Variants of an antibody Fv against a bacterial MmgE/PrpD family protein

The target is a bacterial MmgE/PrpD family protein: MAYELELLEAKIPEPFNGSLKLGINHSGKQAATLDLTWTKENFTAQFNGFGPGMPEPAHPTHFIKAAIDAINTNKQSPNESVENVFARLSPSFEI

The starting Fv, with its heavy (HC) and light (LC) chains each numbered sequentially: VH: QVQLVQSGAEVKKPGSSVKVSCKASGYTFTDYDISWVRQAPGQGLEYLGIIFIGLGVINYNEKFKGRVTITADKSTSTAYMELSSLRSEDTAVYYCARLPTGEDDDYENSGVWGQGTMVTVSS VL: DVVMTQSPLSLPVTLGQPASISCRSSSSLVDNKGITFLYWFQQRPGQSPRRLIYKASNRASGVPDRFSGSGSGTDFTLKISRVEAEDVGVYYCMQDLQLPITFGQGTKLEIK

Modelled complex:
Amino acid sequence: MAYELELLEAKIPEPFNGSLKLGINHSGKQAATLDLTWTKENFTAQFNGFGPGMPEPAHPTHFIKAAIDAINTNKQSPNESVENVFARLSPSFEI
Amino acid sequence: QVQLVQSGAEVKKPGSSVKVSCKASGYTFTDYDISWVRQAPGQGLEYLGIIFIGLGVINYNEKFKGRVTITADKSTSTAYMELSSLRSEDTAVYYCARLPTGEDDDYENSGVWGQGTMVTVSS
Amino acid sequence: DVVMTQSPLSLPVTLGQPASISCRSSSSLVDNKGITFLYWFQQRPGQSPRRLIYKASNRASGVPDRFSGSGSGTDFTLKISRVEAEDVGVYYCMQDLQLPITFGQGTKLEIK
């Protein structure tokens, strides 16, 4: 069984700060959430509910990489908002 | 050869902060993660957080959320851990380590620990 | 958090005899690709931890073949086939399938 990422919340990207909240879903049910907060250079990741209660074990770097790759590889312009990227890809995608 | 060299021992008063450095050599710094772990005298190992240097992402153990700050300087191949609002319970040896985490496929060089930095918190 | 439970916590062993250390996790350490994220470290007196076993059963480079790891799922064992004086120290199991990374309490191996 596979997990899906779902965009729950995004603040408008800024040169200095942005944030993203993703649902980590399994069979349409939210098992955990991932908060990414970033500046120009770094993201801070916080996993909420991630751990033994997950329906299927998966390494946390998988979710982080999938989220960052979804943002970076699917922008259609350099200034496209994170919300538009995720909306175009689907509110959720398998990882 | 992979090596992690930490800054020297520190004696701190309660309520102050400490910043420990961890200089990496012998590998491409941005290809691997650095974890921070502490060990109180006579006690076991406790995870503080990890920096995924190549991704530019940090995870903190929620037990220490708000008190631990982890950073890295790619130009000097050095990771840092800062612990604020120190209490006597924070007296420990603090380690940085390149643990075999995530999809790290360099098993021969993973599991390398720094020499440890003793932080003593006393009035 | 994944709880890692070691037994025994104290292990006096006669030189040249075998030793066995158990580690149990509160949840499976196997990911969806079948990889087991269970590791063993040795901490000799006054030293930093050093790697012994990665991915449950693989010896790290430079680790003598008298050390072996086994197990799957939630139950794991570190064995030393013939204990030597240099094996004195504390042994920790560690999981890194889930964050936070968690360690067993440690098993202190002593020569009696």
């Amino acid at each position: 069984m596979a997990y899906e990422l779902e965009l729950l919340e995004a603040k408008i990207p800024e040169p200095f700060n942005g944030s993203l909240k993703l649902g980590i879903n399994h069979s349409g049910k939210q098992a955990a959430t991932l908060d990414l907060t970033w500046t120009k250079e770094n993201f801070t990741a916080q996993f909420n509910g991630f751990g033994p209660g997950m329906p299927e074990p998966a390494h946390p770097t998988h979710f982080i990489k999938a989220a960052i790759d979804a943002i970076n590889t699917n922008k259609q312009s350099p200034n496209e908002s994170v919300e538009n990227v995720f909306a175009r890809l689907s509110p959720s995608f398998e990882i | 050869q992979v090596q992690l060299v930490q800054s020297g021992a520190e004696v701190k008063k309660p309520g102050s902060s400490v910043k420990v450095s961890c200089k990496a050599s012998g590998y491409t710094f941005t290809d691997y993660d650095i974890s921070w772990v502490r060990q109180a005298p006579g006690q076991g190992l406790e995870y503080l957080g990890i920096i995924f240097i190549g991704l530019g992402v940090i995870n903190y153990n929620e037990k220490f959320k708000g008190r631990v700050t982890i950073t890295a300087d790619k130009s000097t191949s050095t990771a840092y851990m800062e612990l604020s609002s120190l209490r006597s319970e924070d007296t420990a040896v603090y380690y940085c380590a390149r643990l075999p985490t995530g999809e790290d496929d360099d098993y021969e060089n993973s599991g390398v620990w720094g020499q440890g930095t003793m932080v003593t918190v006393s009035s | 958090d994944v709880v890692m439970t070691q037994s025994p916590l104290s292990l006096p062993v006669t030189l040249g005899q075998p030793a066995s250390i158990s580690c149990r996790s509160s949840s499976s350490l196997v990911d969806n690709k079948g990889i087991t994220f269970l590791y063993w470290f040795q901490q000799r007196p006054g030293q930093s931890p050093r790697r012994l076993i990665y991915k449950a059963s693989n010896r790290a480079s430079g680790v003598p073949d008298r050390f072996s790891g086994s197990g799957s799922g939630t139950d794991f064992t570190l064995k030393i086939s013939r204990v030597e004086a240099e094996d004195v120290g504390v042994y920790y199991c560690m999981q890194d399938l889930q964050l936070p990374i968690t360690f067993g309490q440690g098993t202190k191996l002593e020569i009696k």

Every structure, gain, loss and neutral effect described here is a computational estimate, not a measurement.

The first trial applies HC Thr101Tyr + LC Asp96Trp to the starting design. HC Thr101, in CDR-H3, grazes target His59, while LC Asp96, in CDR-L3, hydrogen-bonds to that histidine through its backbone. The variant underperforms in silico and is dropped. It cannot be placed reliably on the target, perhaps because two large aromatic side chains crowd the histidine.

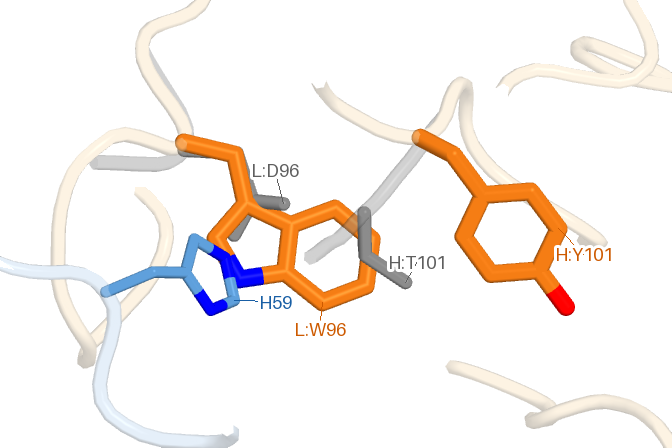
HC Thr101Tyr + LC Asp96Trp overlaid on the starting pose near target His59, with old side chains gray, new ones orange and target residues blue. Throughout, dashed lines are the polar contacts of just the one model drawn; the text follows the consensus of the predictions, so the two can differ.

Trial 2 is HC Gly102Asp + LC Asn32Tyr. The CDR-H3 glycine makes a backbone hydrogen bond to target His59, and the CDR-L1 asparagine rests against target Glu56. The calculation strongly favors this pair, and the variant becomes the parent sequence, the one on which further edits are made. HC Asp102 lies against target His59 and hydrogen-bonds to target His62. LC Tyr32 spans target Glu56, Ala58 and Ile95 and forms a main-chain hydrogen bond with target Pro57. A broad ring plausibly covers this largely loop surface better than a short amide, although either edit could supply the gain.

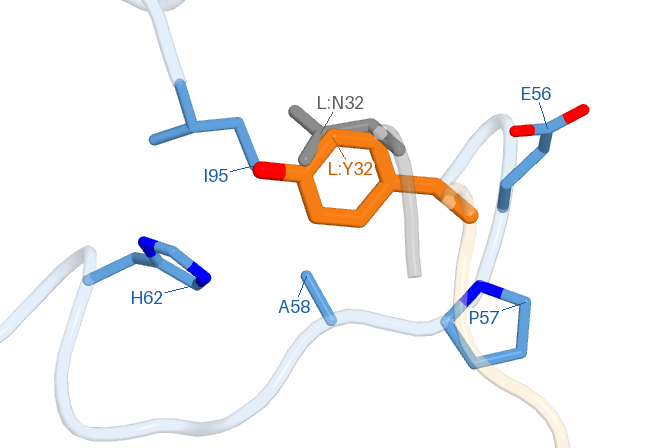
LC Asn32Tyr with target Glu56, Pro57, Ala58, His62 and Ile95.

Trial 3, HC Asp102Gly + LC Leu99Phe, removes the aspartate that contacts target His59 and His62 and replaces a CDR-L3 leucine lying on target Pro60. The result is a better predicted binder, so the parent sequence now carries HC Gly102, LC Tyr32 and LC Phe99. The glycine only skims target His59 and Thr61, and the phenylalanine keeps the proline contact. Aromatic faces often pack well on proline rings, which may contribute here. With HC 102 back to glycine, the net improvement over the start belongs to the two LC edits together.

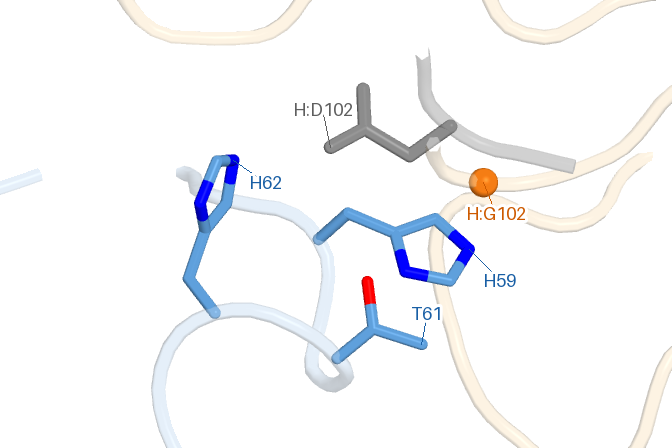
HC Asp102Gly with target His59, Thr61 and His62.

Trial 4 combines HC Glu103Asp + LC Phe37Leu. The CDR-H3 glutamate hydrogen-bonds to target His62, and the CDR-L1 phenylalanine sits against target His59. The combination is predicted to be severely damaging, and the parent sequence stands. No dependable complex emerges. The shorter acid may fall short of its partner, and leucine lacks a flat face to offer a histidine ring.

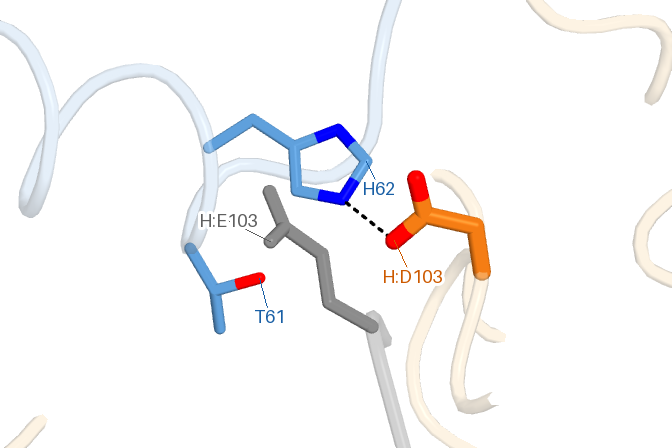
HC Glu103Asp beside target Thr61 and His62.

In trial 5, HC Phe52Tyr + HC Gly102Ala alters a CDR-H2 ring resting on target Thr61 and the glycine that skims target His59 and Thr61. This variant greatly underperforms the parent sequence in silico. The tyrosine keeps the threonine contact, and the alanine meets target His59. Nearby, HC Ile58 gains target Thr44 while HC Val57 loses target Ile68. These modest shifts do not explain so large a drop.

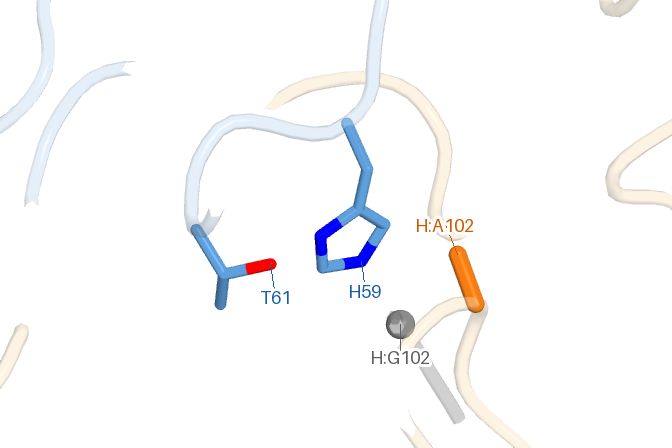
HC Gly102Ala beside target His59 and Thr61.

Trial 6 is HC Leu55Ile + HC Glu103Asp. The CDR-H2 leucine leans on Lys65 in a target helix, and the glutamate bonds to target His62. The pair is predicted to be tolerated, with essentially no change, and the parent sequence is kept. The isoleucine only brushes target Ile64, Lys65 and Ile68, and the aspartate has no lasting contact. The bond to target His62 therefore looks dispensable, which makes LC Phe37Leu the likelier cause of the loss in trial 4.

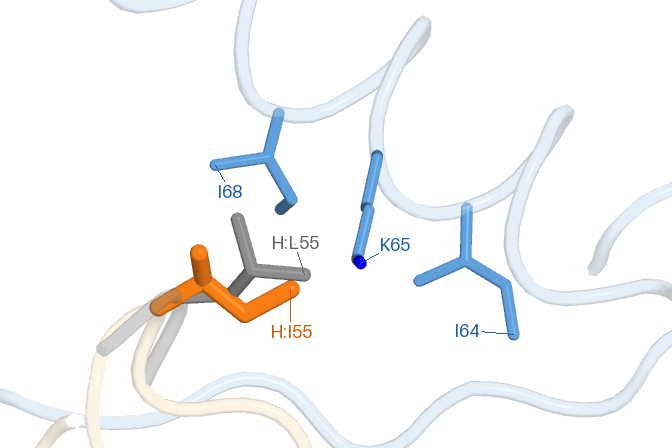
HC Leu55Ile with target Ile64, Lys65 and Ile68.

Trial 7 makes LC Tyr32Ser + LC Asp96Leu. The tyrosine covers target Glu56, Ala58 and Ile95. In the current parent sequence, the aspartate touches target His59 and hydrogen-bonds to it through both backbone and side chain. The calculation strongly disfavors the variant and finds no trustworthy binding geometry. Serine probably covers too little surface, and a leucine side chain cannot hydrogen-bond.

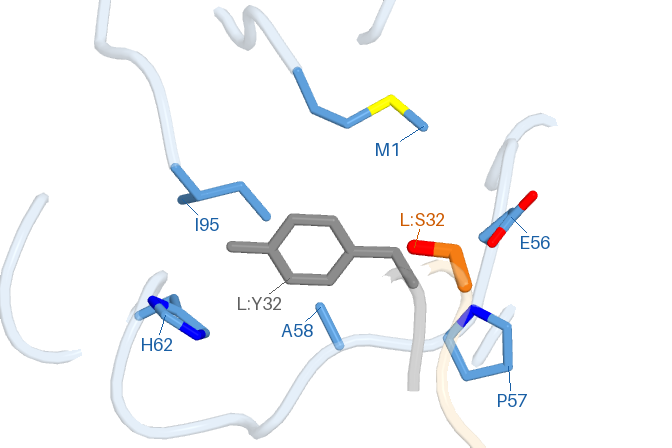
LC Tyr32Ser overlaid on the parent pose, with target Glu56, Pro57, Ala58 and Ile95.

Trial 8 pairs HC Leu55Ile + LC Asp96Leu, at residues that contact target Lys65 and His59, respectively. It gives a much poorer predicted binder, whose placement is uncertain. Because HC Leu55Ile is part of the tolerated pair in trial 6, suspicion falls on LC Asp96Leu, which would deprive the histidine of a polar partner.

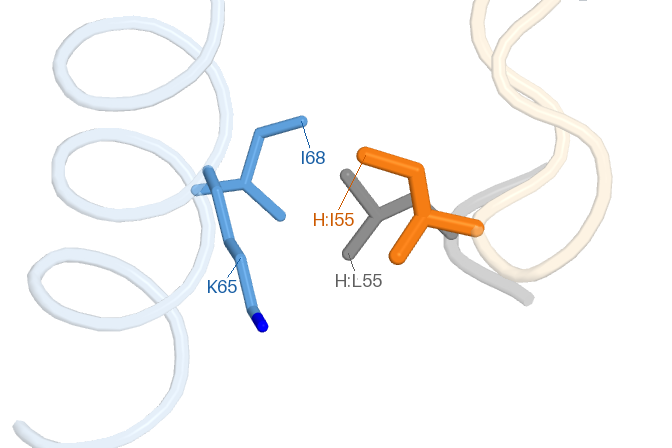
HC Leu55Ile near target Lys65 and Ile68.

Trial 9 is HC Asn59Gly + HC Gly102Ala. The CDR-H2 asparagine hydrogen-bonds to a target strand, at Gln46 and the backbone of Ala45, while the glycine lies lightly against target His59 and Thr61. In silico, the variant underperforms by a wide margin, and its interface is unresolved. Removing the amide eliminates its bonds and may loosen the loop, but HC Gly102Ala also appears in trial 5 and could share the blame.

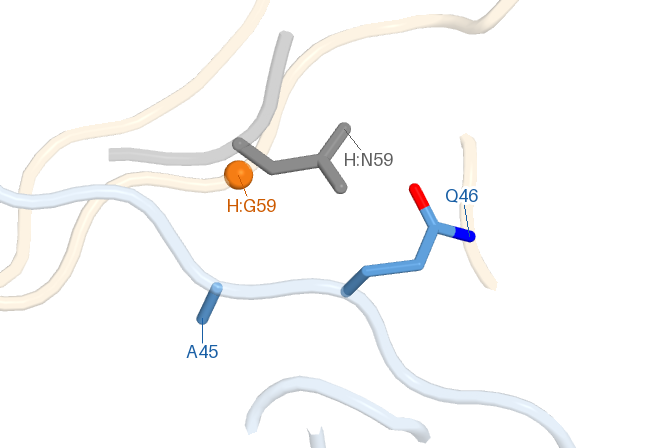
HC Asn59Gly with target Ala45 and Gln46.

In trial 10, LC Val30Phe + LC Asp96Asn changes a CDR-L1 valine that grazes target Pro57 and the aspartate bonded to target His59. The pair is heavily disfavored by the calculation, with no reliable pose. Asparagine keeps the shape of aspartate without its charge, so the carboxylate itself may matter. Alternatively, the added ring may not fit beside the target loop.

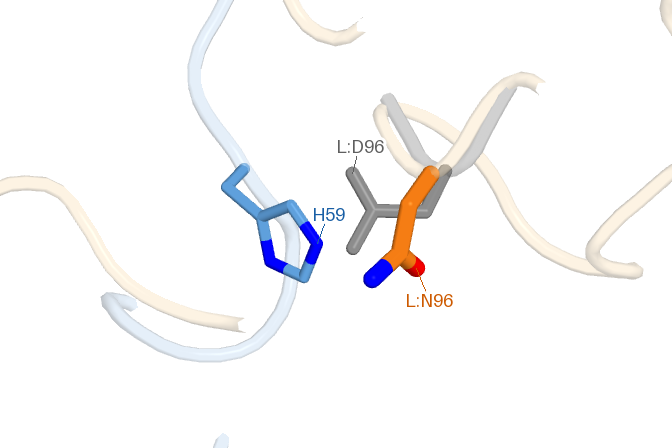
LC Asp96Asn overlaid on the parent pose beside target His59.

Trial 11, LC Tyr32Gln + LC Phe99Val, replaces the ring over target Glu56, Ala58 and Ile95 and the ring on target Pro60. Predicted binding is far poorer, and the model settles on no clear arrangement. Neither a flexible amide nor a short branched side chain is likely to reproduce aromatic packing, though their separate costs are unknown.

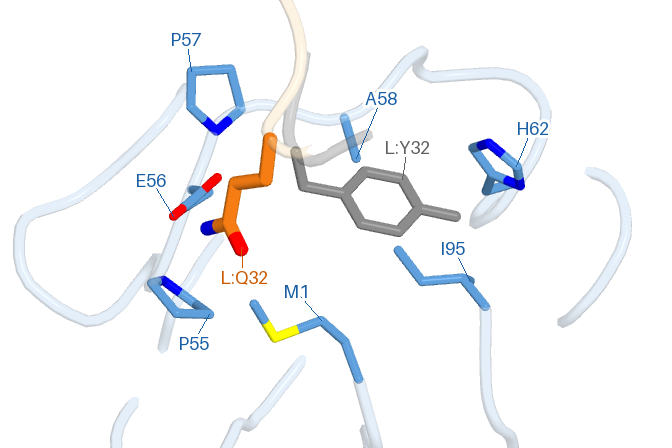
LC Tyr32Gln overlaid on the parent pose, with target Glu56, Pro57, Ala58 and Ile95.

Trial 12 makes the adjacent CDR-L1 edits LC Val30Glu + LC Asp31Pro. The valine has only glancing contact with target Pro57, as the aspartate does with target Glu56, Pro57 and Ala58. These edits are predicted to be highly damaging. There is no credible complex to inspect, but proline may distort the backbone that positions LC Tyr32, or the new glutamate may repel target Glu56.

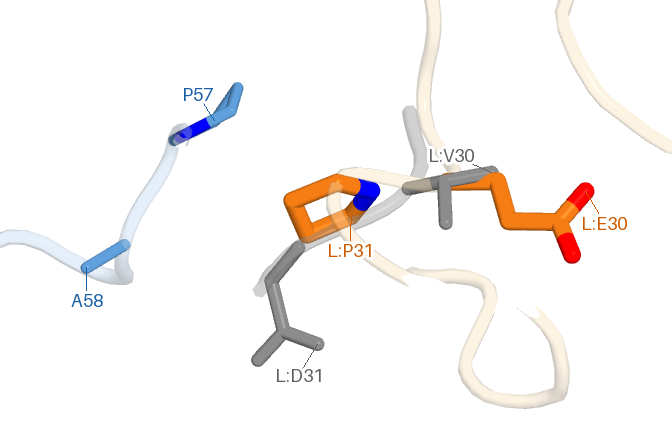
LC Val30Glu + LC Asp31Pro overlaid on the parent pose near target Pro57 and Ala58.

Trial 13 is HC Ile58Leu + LC Asp96Leu. The CDR-H2 isoleucine touches target Asn42 and pairs its backbone with those of target Phe43 and Ala45, while the aspartate holds target His59. The variant sharply underperforms in silico and has no well-defined position on the target. This fits the earlier losses with LC Asp96Leu, so it says little about the HC edit.

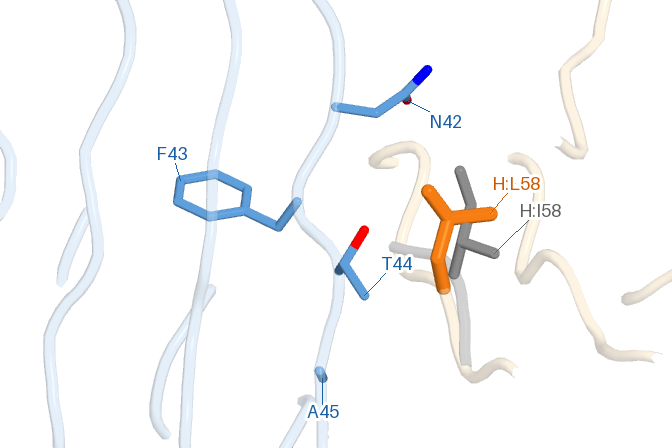
HC Ile58Leu overlaid on the parent pose along target Asn42, Phe43, Thr44 and Ala45.

Trial 14 joins HC Phe52Tyr + LC Asp31Asn, at the ring on target Thr61 and the aspartate that brushes target Glu56 through Ala58. The calculation strongly disfavors the pair and leaves its contacts undetermined. Both variants containing HC Tyr52 lose heavily, suggesting that its hydroxyl is poorly accommodated against the target helix, but neither isolates that edit.

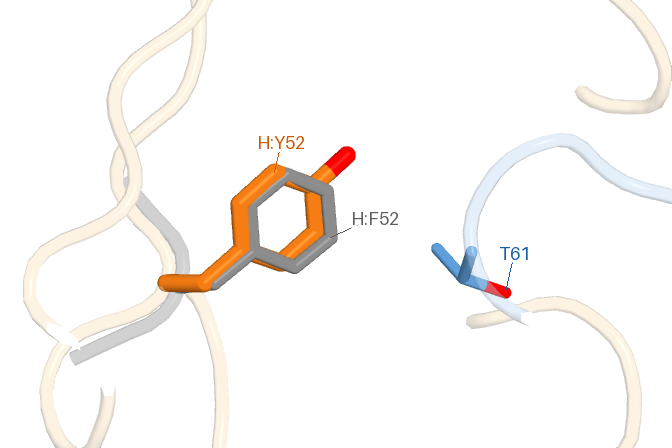
HC Phe52Tyr overlaid on the parent pose beside target Thr61.

In trial 15, HC Ile58Leu + LC Tyr32Phe alters the isoleucine beside target Asn42, Phe43 and Ala45 and the tyrosine on target Glu56 through Ala58 and Ile95. This is a much poorer predicted binder. Both new residues keep the old contacts, and the leucine adds target Thr44. However, HC Gly56 loses its main-chain bond with target Phe43, and HC Val57 trades target Ile68 for Phe43. Moving the side-chain branch may disturb the pairing with the target strand, though the missing tyrosine hydroxyl could also count.

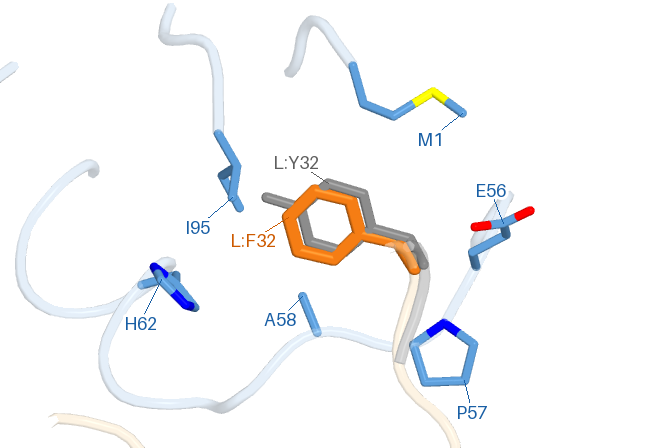
LC Tyr32Phe with target Glu56, Pro57, Ala58 and Ile95.

Trial 16 is HC Gly102His + LC Tyr32Trp, enlarging the glycine near target His59 and Thr61 and the tyrosine on target Glu56, Ala58 and Ile95. The predicted damage is large. The tryptophan keeps the loop contacts but reaches target Met1 instead of Ile95. HC His102 and LC Leu97 now press on target His59, and LC Asp96 loses its side-chain bond to it. Added bulk may thus replace a specific polar interaction with less useful packing.

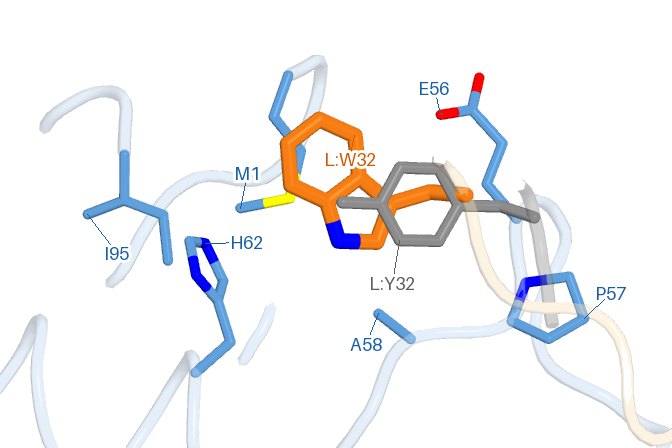
LC Tyr32Trp with target Met1, Glu56, Pro57, Ala58 and Ile95.

Trial 17 combines HC Gly56Ala + LC Asp96Gln. The CDR-H2 glycine shares a main-chain hydrogen bond with target Phe43, and the aspartate engages target His59. The variant greatly underperforms in silico, without a convincing bound structure. Alanine may resist a backbone shape open to glycine, while glutamine is neutral and perhaps too long to replace the aspartate.

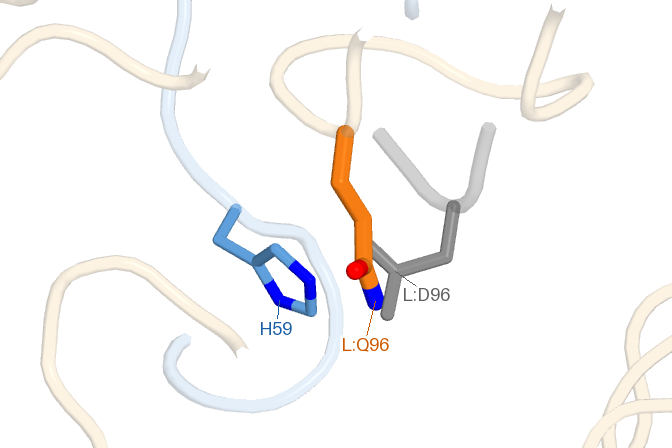
LC Asp96Gln beside target His59.

Trial 18 makes HC Val57Ile + HC Ile58Arg in CDR-H2. The valine nestles against target Ile64 and Ile68, and the isoleucine touches target Asn42 while pairing with the strand. These edits are strongly disfavored by the calculation. HC Ile57 contacts target Phe43, Thr44, Ala45 and Ile68 but not Ile64, and the arginine keeps the backbone bonds without the packing on target Asn42. HC Gly56 also loses its bond to target Phe43, and LC Tyr32 loses target Ile95. Changes on both chains suggest that the larger residues shift how the whole Fv sits.

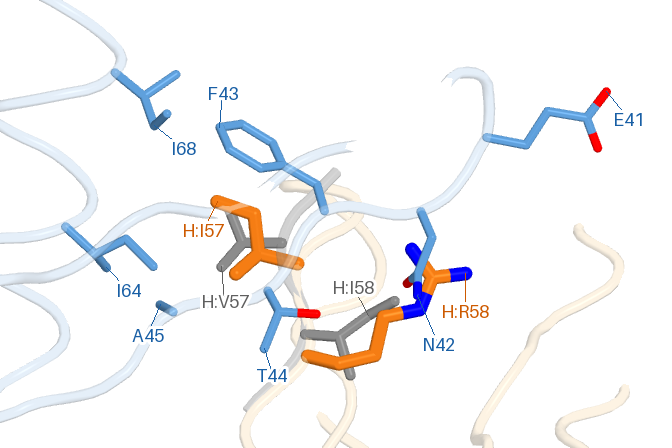
HC Val57Ile + HC Ile58Arg with target Asn42 through Ala45, Ile64 and Ile68.

The best design overall is the parent sequence from trial 3, which differs from the start by LC Asn32Tyr + LC Leu99Phe. It far outperforms the start in silico, and its interface is modelled with confidence.

Its sequence: VH: QVQLVQSGAEVKKPGSSVKVSCKASGYTFTDYDISWVRQAPGQGLEYLGIIFIGLGVINYNEKFKGRVTITADKSTSTAYMELSSLRSEDTAVYYCARLPTGEDDDYENSGVWGQGTMVTVSS VL: DVVMTQSPLSLPVTLGQPASISCRSSSSLVDYKGITFLYWFQQRPGQSPRRLIYKASNRASGVPDRFSGSGSGTDFTLKISRVEAEDVGVYYCMQDLQFPITFGQGTKLEIK

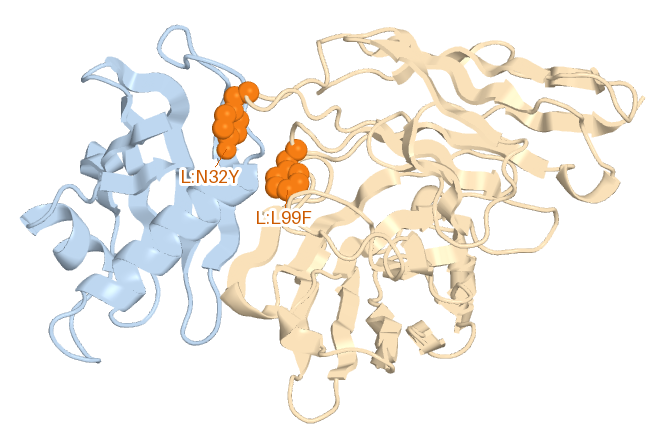
The whole final complex, with the target pale blue, the binder pale orange and the side chains from LC Asn32Tyr + LC Leu99Phe as orange spheres.

Against this target, the predictions favor a binder that engages two neighboring surfaces. Around target Glu56 through Pro60, they favor tyrosine at LC 32 to cover the loop and reach target Ile95, and phenylalanine at LC 99 against target Pro60. Target His59 appears best served by the ring of LC Phe37 and the short carboxylate of LC Asp96. Every variant replacing that aspartate loses, although each also carries a second edit.

Along the target strand from Phe43 to Gln46, they favor backbone pairing by HC Gly56 and the beta-branched HC Ile58, supported by hydrogen bonds from HC Asn59 and the framework residues HC Tyr60 and HC Glu62. Nonpolar HC Phe52 and compact HC Val57 suit the adjacent target helix. HC 55 and HC 103 accept the conservative pair of edits tried there, and glycine suffices at HC 102.

The predictions argue against crowding target His59, removing the LC aromatic rings or the LC Asp96 charge, and reshaping the CDR-H2 residues beside the strand. Even close chemical relatives deserve caution at these positions, since a variant can keep or add contacts and still be a much poorer predicted binder.